# Fitting a minibinder to a WhiB family regulator

How do you hold on to a surface that mixes exposed acids with small greasy patches? Water already serves the acids well, so a binder must offer them good partners while also covering the nonpolar atoms next door. That is the problem posed by our site on a WhiB family transcriptional regulator from Streptomyces.

Here is the target: MTGTTWRDHAACRTEDPDLFFPLGTDGTWALQIEQAKDVCRRCPVAEACLTYASAHHVSDGIFGGLTSWERRSIERRKARGRCEPEYPHPATSLAEALERRTTPTDDGHLLWTGVSHVSFHGQRYTGARASFLLAHGREPVGIVRRTCTTRGCVHGEHIADQEMRDTEDVCGSRKGYHRHRARGEDACEACRIANTQEGRRLRATGSTKAAA

And here is the starting minibinder, 94 residues long: SSAFLRKFSRSKREIVIDLLRKFSKELKYKKNLSEEELRRATEERVREMRERGLSREEIKIFLRFAADNPHRFVNRPELVELFKRVVREVLREV

Folding the sequences together gives this model.
């Protein structure tokens, strides 16, 4: 959508306009801000709205789910060279939006090169959360954490949410040994072996961490 | 917090909020807003502020805020420059 036609589709058209123009950031203003952001989260044209606010340097109000203070923070980061290059057209898929802000490495990692978020269809994602959604076909539960040792990697096979961490098969590790014991059961052979080997490494190196 | 509202005496802050809302509601979604209508609306806010006991400096603070934040009051981008100009003209007359 271009020009002024996107305004005809904005979710805020049916709301009290004052809702989107808080005069402060704390107390009752904070509640007003969250209410306005809830409306913007459901808005089909939130990205066009935010683009307009950026292009016209809108100094007040909540546009595209962001307060003026948040928009100023983004603009300052852009001015300091911490922002992605401006693309001439919107991405046509979440995968394309993520690709624009990532760089694959020769050793199989995917480095996040963006500043803050990927926006698509009025939703905002961190790079890790966007990558998780694409790789696993579901919204993540809790925090998405890197499982590899490469700083900044968001490769879908190298990230896990809380559900994955809670259900991780740890059999054959010291962690698995302690899980058996916590459940009041005998550790399996693989866990017993791993626990013994971990004890040898600790006495030799001072570390229980298995090699990555 | 509201640095804008702190510039007004405590007793006047609710009046200022109400008048900002009134100004916005009068203008926000008008399809055809003339310069004359905008000037009259702006001058009426000034008259109301005087009647409610706001000082000359407080009235100037209100009008500066409005001129600096036009998207609070007009929705159409083609009206933004008209809004800023007219409000600043009224401000100079205060």
């Amino acid at each position: 959508m271009t020009g002024t036609t996107w305004r005809d589709h904005a979710a805020c058209r049916t709301e009290d306009p004052d809702l989107f123009f808080p005069l402060g950031t704390d107390g009752t203003w904070a509640l007003q801000i969250e209410q306005a952001k809830d409306v913007c989260r459901r808005c089909p044209v939130a990205e066009a709205c935010l683009t307009y606010a950026s292009a016209h340097h809108v100094s007040d109000g909540i546009f595209g789910g962001l307060t003026s203070w948040e928009r100023r923070s983004i603009e300052r980061r852009k001015a300091r060279g911490r922002c992605e290059p401006e693309y001439p057209h919107p991405a046509t898929s979440l995968a394309e939006a993520l690709e624009r802000r990532t760089t694959p490495t020769d050793d199989g990692h995917l480095l996040w090169t963006g500043v803050s978020h990927v926006s698509f269809h009025g939703q905002r994602y961190t790079g890790a959360r966007a990558s998780f959604l694409l790789a696993h076909g579901r919204e993540p539960v809790g925090i998405v954490r890197r499982t590899c040792t490469t700083r900044g990697c968001v490769h879908g096979e190298h990230i896990a949410d809380q559900e994955m961490r809670d259900t991780e098969d740890v059999c054959g590790s010291r962690k698995g040994y302690h899980r058996h014991r916590a459940r009041g059961e005998d550790a399996c052979e693989a866990c017993r072996i791993a626990n013994t080997q971990e004890g040898r490494r600790l006495r030799a190196t001072g570390s229980t961490k298995a090699a990555a | 917090s509201s640095a804008f509202l702190r510039k007004f005496s405590r007793s006047k802050r609710e009046i200022v909020i109400d008048l900002l809302r009134k100004f916005s509601k009068e203008l926000k979604y008008k399809k055809n807003l003339s310069e004359e209508e905008l000037r009259r609306a702006t001058e009426e806010r000034v008259r109301e502020m005087r009647e409610r006991g706001l000082s000359r400096e407080e009235i100037k603070i209100f009008l500066r805020f409005a001129a600096d934040n036009p998207h609070r009051f007009v929705n159409r981008p083609e009206l933004v420059e008209l809004f800023k100009r007219v409000v600043r003209e009224v401000l100079r007359e205060v």

Every structure here is computed rather than measured, so take each effect on binding as a prediction.

At the outset, the binder's L5, L20 and F65 gather around target L23, and its R21 pairs with target D18. A binder loop carrying N69, H71, R72 and N75 stretches across target D60, Y52, F21 and R7. Each variant is built on the current lead and compared with it.

## The long loop and the target's acids

We begin in that loop with N75→W. What this edit does, basically, is boost predicted binding. The asparagine offers only a backbone hydrogen bond to target R7. Tryptophan keeps it and lays its ring against target W6, R7 and A10, plausibly burying surface that the smaller residue leaves open. Binder R72 also gains a salt bridge to target D18, although hydrogen bonds to target S59 disappear. We carry W75 forward.

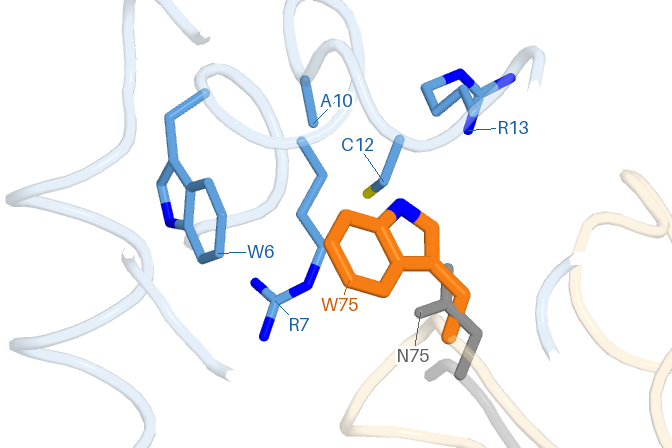
N75→W beside target W6, R7 and A10, with the old side chain in gray, the new one in orange and target residues in blue. These views use one predicted model apiece and draw its polar contacts as dashes; a bond that most other predictions lack is treated as absent in the text.

The summary for S24→K, in binder helix 2, is a predicted setback. Serine only grazes target P17 and D18, whereas lysine forms a salt bridge with D18. But binder R72 loses its own bridge to that acid, and binder K28 and W75 slip off target P17 and A10. Perhaps the lysine competes for an acid that is already well served. S24 stays.

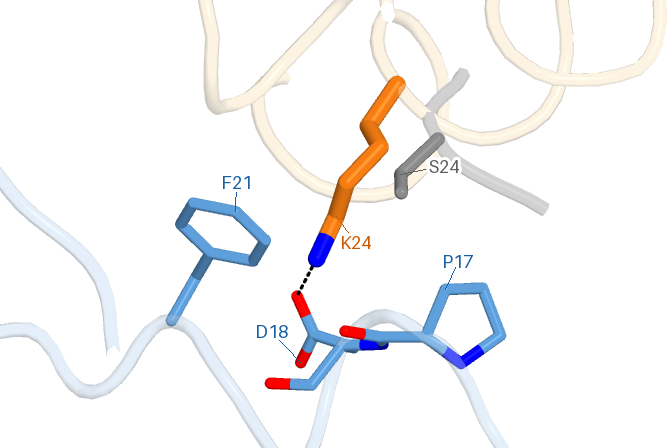
S24→K near target P17, D18 and F21.

For the N69→R variant, back in the loop, we'd expect stronger binding than the current lead's. Both side chains rest against target D60, so the contacts don't explain the gain. A positive charge near an acid may help, though no new salt bridge appears. R69 joins the lead.

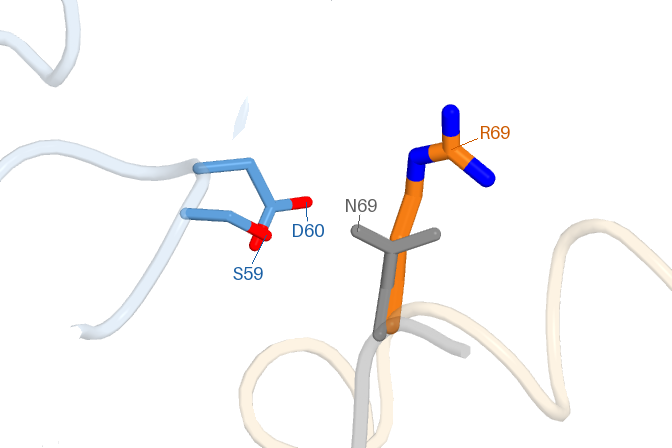
N69→R beside target S59 and D60.

Now take R21→F in helix 2 together with H71→L in the loop. The model's output is severely impaired binding, and it cannot place the binder reliably. In the lead, R21 bridges to target D16 and D18, while H71 hydrogen-bonds to target Y52 and touches V58. Neither nonpolar replacement could supply those polar interactions, but we can't say which loss matters more. We keep neither edit.

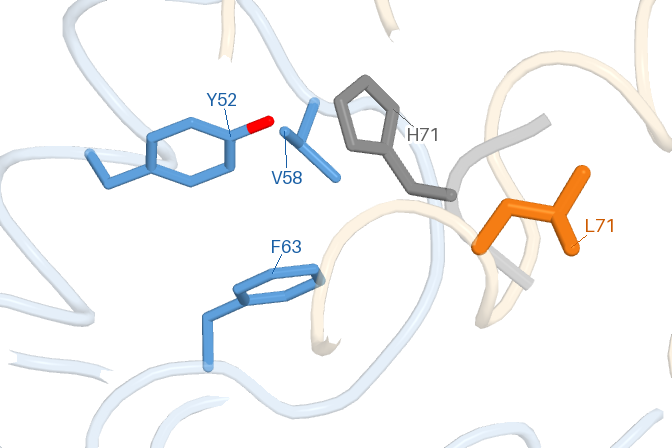
H71→L with target Y52, V58 and F63.

Next come L20→H and R21→E, both in helix 2. What they do is reduce predicted binding, and we leave them behind. Histidine still touches target L23, as leucine does. Glutamate, however, puts a negative charge beside target D16 and D18, where arginine makes salt bridges, and binder R72 also lets go of D18. Repulsion is a reasonable suspect, though the histidine could share the blame.

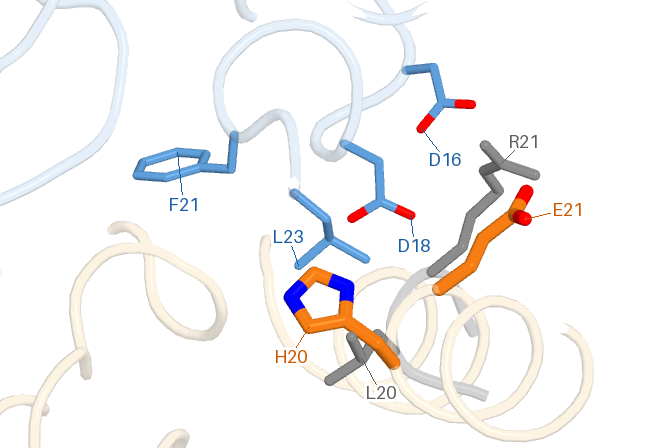
L20→H and R21→E near target D16, D18, F21 and L23.

## Around target L23 and P17

For F4→L, in binder helix 1, the predicted summary is a neutral change. Either side chain just brushes target L23, so the ring probably has little to contribute there. The lead keeps F4.

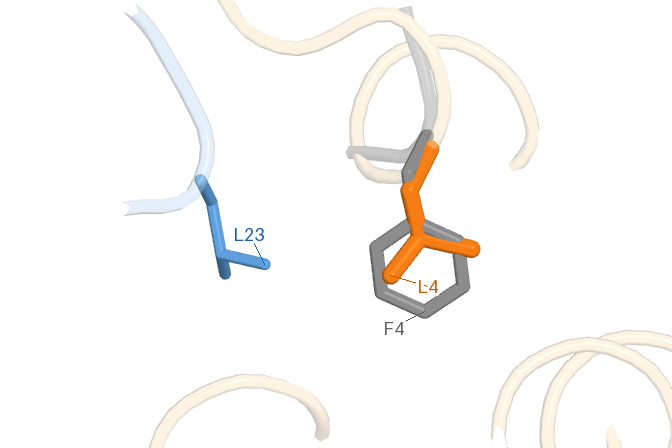
F4→L near target L23.

With Y29→V and R72→K, in separate binder loops, we'd expect binding to be far weaker than the current lead's. Tyrosine lies against target R13 and P17, while valine finds no lasting contact. Lysine still touches target F21 but lacks arginine's hydrogen bond to that backbone and its salt bridge to target D18. Binder W75 also leaves target W6 and A10. Keeping a positive charge is apparently not enough in this pairing, and both edits are dropped.

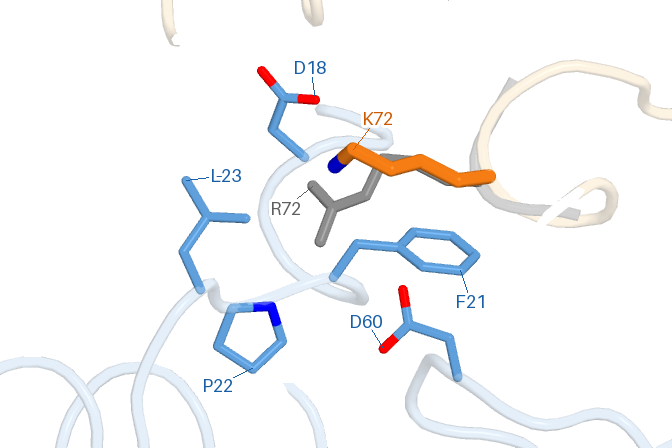
R72→K among target D18, F21, P22, L23 and D60.

For L20→T, in helix 2, the model gives impaired binding. Leucine reaches target L23, and the shorter, more polar threonine does not. Binder F4 moves against L23, but binder S2 no longer nestles there and R72 loses its bridge to target D18. I'd infer that position 20 needs enough reach to help cover that leucine. We retain L20.

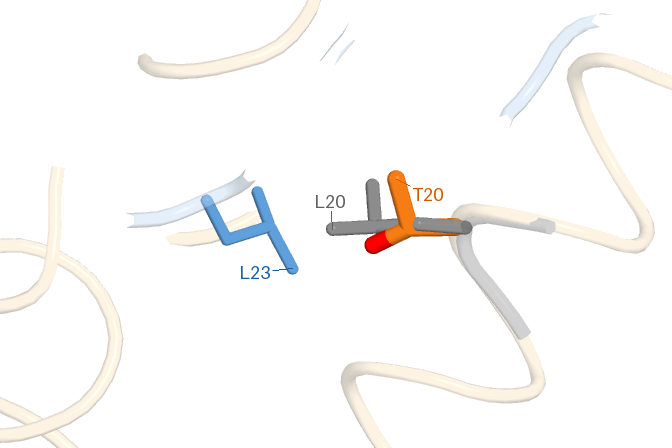
L20→T near target L23.

Consider L5→D in helix 1 with R72→A in the loop. Their predicted effect is to cut binding sharply, leaving no trustworthy arrangement of the complex. In the lead, L5 touches target L23 and W29, an unwelcoming spot for a charged aspartate. Alanine, meanwhile, cannot reproduce arginine's bonds to target D18 and the F21 backbone. Either edit might account for the result, and neither is kept.

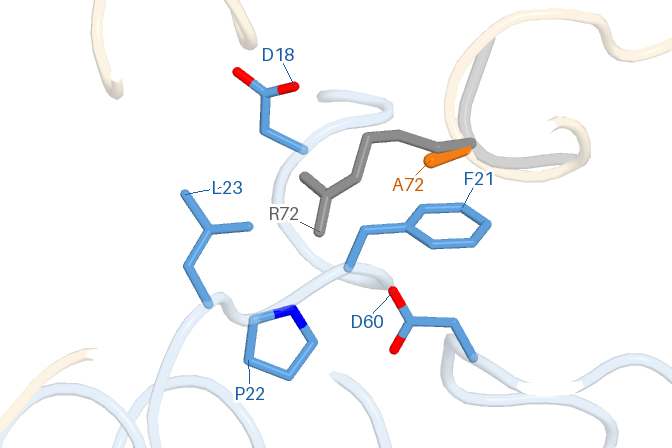
R72→A with target D18, F21, P22, L23 and D60.

We return to helix 2 with S24→T, and the summary is no real change in predicted binding. Threonine's extra methyl turns a glancing approach into contact with target P17, and binder P77 picks up target T4. These additions seem too small to matter, so the lead stands.

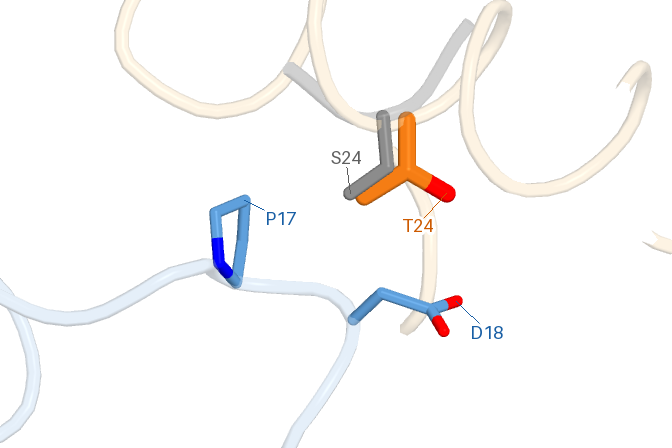
S24→T beside target P17 and D18.

## Along the target's first helices

For W75→N, which restores the original loop residue, we'd expect weaker binding than the current lead's. The backbone hydrogen bond to target R7 survives, but the ring's contacts with W6, R7 and A10 go. Binder Y29 leaves target R13 and binder R72 leaves D18, while binder K25 gains a bridge to target D16. The comparison now points the same way in both directions, suggesting that the ring both covers surface and steadies its neighbors. W75 remains.

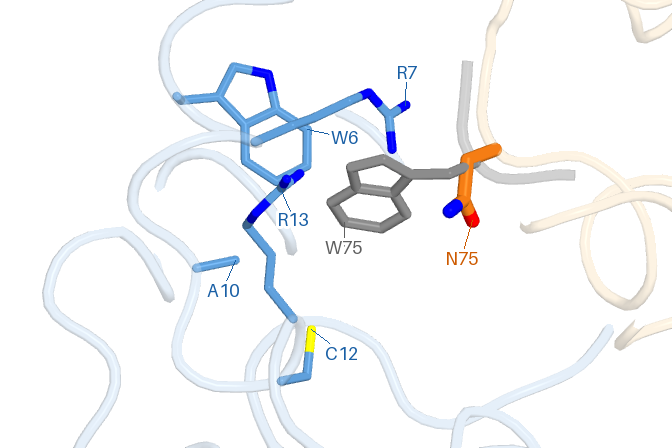
W75→N beside target W6, R7, A10, C12 and R13.

Now we pair M49→A in helix 3 with R76→Y in the loop. The modeled result is improved binding. Position 49 has no sustained contact with the target before or after. Neither does R76, but tyrosine leans on target R7 and hydrogen-bonds to D8 and R13. Binder Y29 and W75 also reach target C12, and binder K31 bridges to D8.

Tyrosine makes chemical sense here, with a ring to lie along an arginine and a hydroxyl that can donate and accept hydrogen bonds. Still, no variant separates the edits, so the credit belongs to the pair, and both go forward.

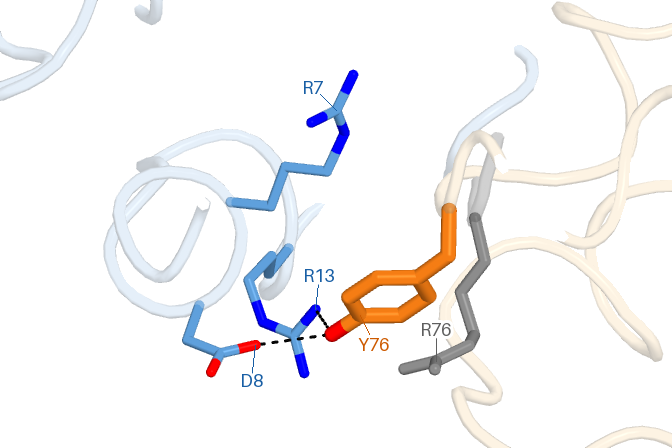
R76→Y with target R7, D8 and R13.

What do Y29→G, in its loop, and P77→K, in helix 5, do together? They greatly reduce predicted binding. Glycine gives up tyrosine's contacts with target C12, R13 and P17, including a hydrogen bond to the C12 backbone. Lysine touches target H56 instead of proline's partners, R7 and Y52. The salt bridges from binder K31 and R72 to target D8 and D18 go too. Both edits also replace a rigid group with something more flexible, which may loosen this region. We discard them.

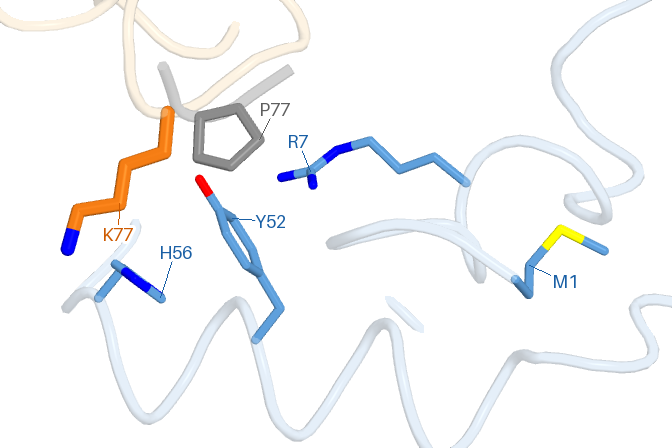
P77→K with target M1, R7, Y52 and H56.

## The binder's amino terminus and helix 2

The summary for S2→F, near the binder's tip, is a neutral change in predicted binding. Serine touches target L23 and hydrogen-bonds to its backbone. Phenylalanine gives up that bond but spreads across target L23, G24, T25 and W69. The gain and the loss may simply cancel, and we stay with S2.

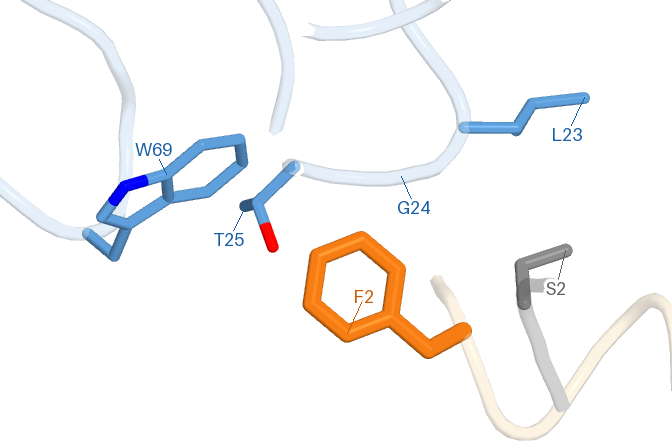
S2→F beside target L23, G24, T25 and W69.

Combining S24→Y in helix 2 with R72→K in the loop, we'd expect far weaker binding than the current lead's. Tyrosine keeps serine's contact with target P17 and adds a hydrogen bond to D18. Lysine holds on to target F21, backbone bond included, but loses arginine's salt bridges to target D18 and D60. Binder Y29 also comes away from target C12. Arginine's broad guanidinium may span partners that lysine cannot, though crowding by the tyrosine could contribute. Neither edit is adopted.

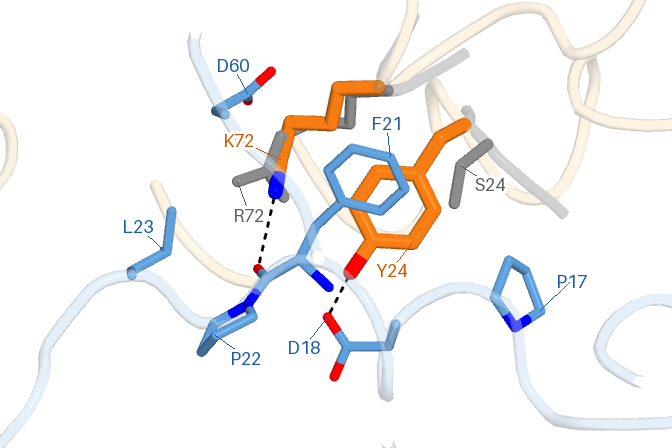
S24→Y and R72→K near target P17, D18, F21 and D60.

For A3→P, at the start of helix 1, the model reports essentially unaltered binding. Neither residue makes persistent contact with the target, and a helix often tolerates proline in its first turn. We keep A3.

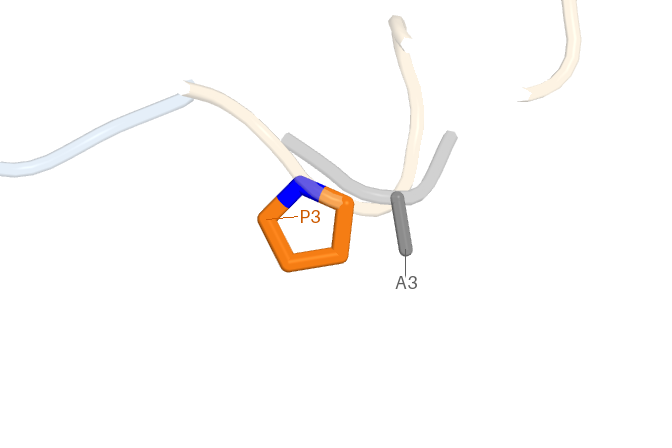
A3→P, with no target residue close enough to be drawn.

## What this target asks of a binder

The best design carries M49→A, N69→R, N75→W and R76→Y. It is predicted to bind far better than the starting design, with a confidently modeled interface.

Its sequence is: SSAFLRKFSRSKREIVIDLLRKFSKELKYKKNLSEEELRRATEERVREARERGLSREEIKIFLRFAADRPHRFVWYPELVELFKRVVREVLREV

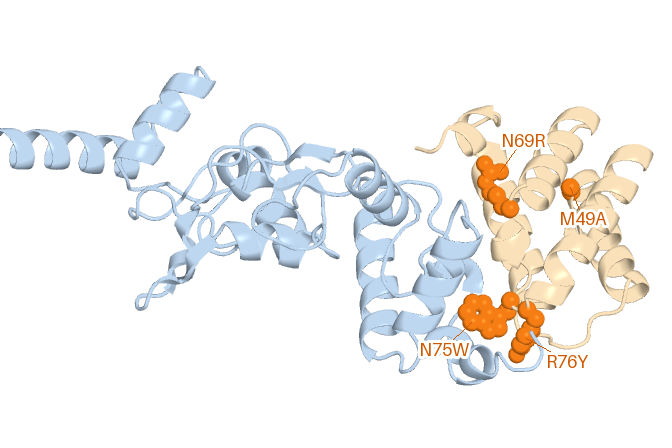
The whole final complex, with the target in pale blue, the binder in pale orange and side chains that differ from the start as orange spheres.

The predictions favor a large aromatic at binder position 75, against target W6, R7 and A10. That is our best-supported lesson. Binder Y76, Y29 and P77 extend this patch toward target D8, R13, P17 and Y52, and H71 adds a hydrogen bond to Y52, though each is tested only alongside another edit.

Facing the acids, the predictions favor arginine: at binder position 69 near target D60, at 21 against D16 and D18, and at 72 between D18, D60 and the F21 backbone. Every variant that replaces R21 or R72 fares worse, although each includes a second edit. Around target L23, the models favor nonpolar cover from binder L20 and probably L5, with F65 alongside.

Binder positions 2, 3 and 4 tolerate the substitutions tried, and position 24 accepts serine or threonine. The predictions argue against an acid facing target D16 and D18, a short polar side chain at binder position 20, and a long one at 24 that may disturb R72. When an edit makes a new contact, always check which existing ones it costs.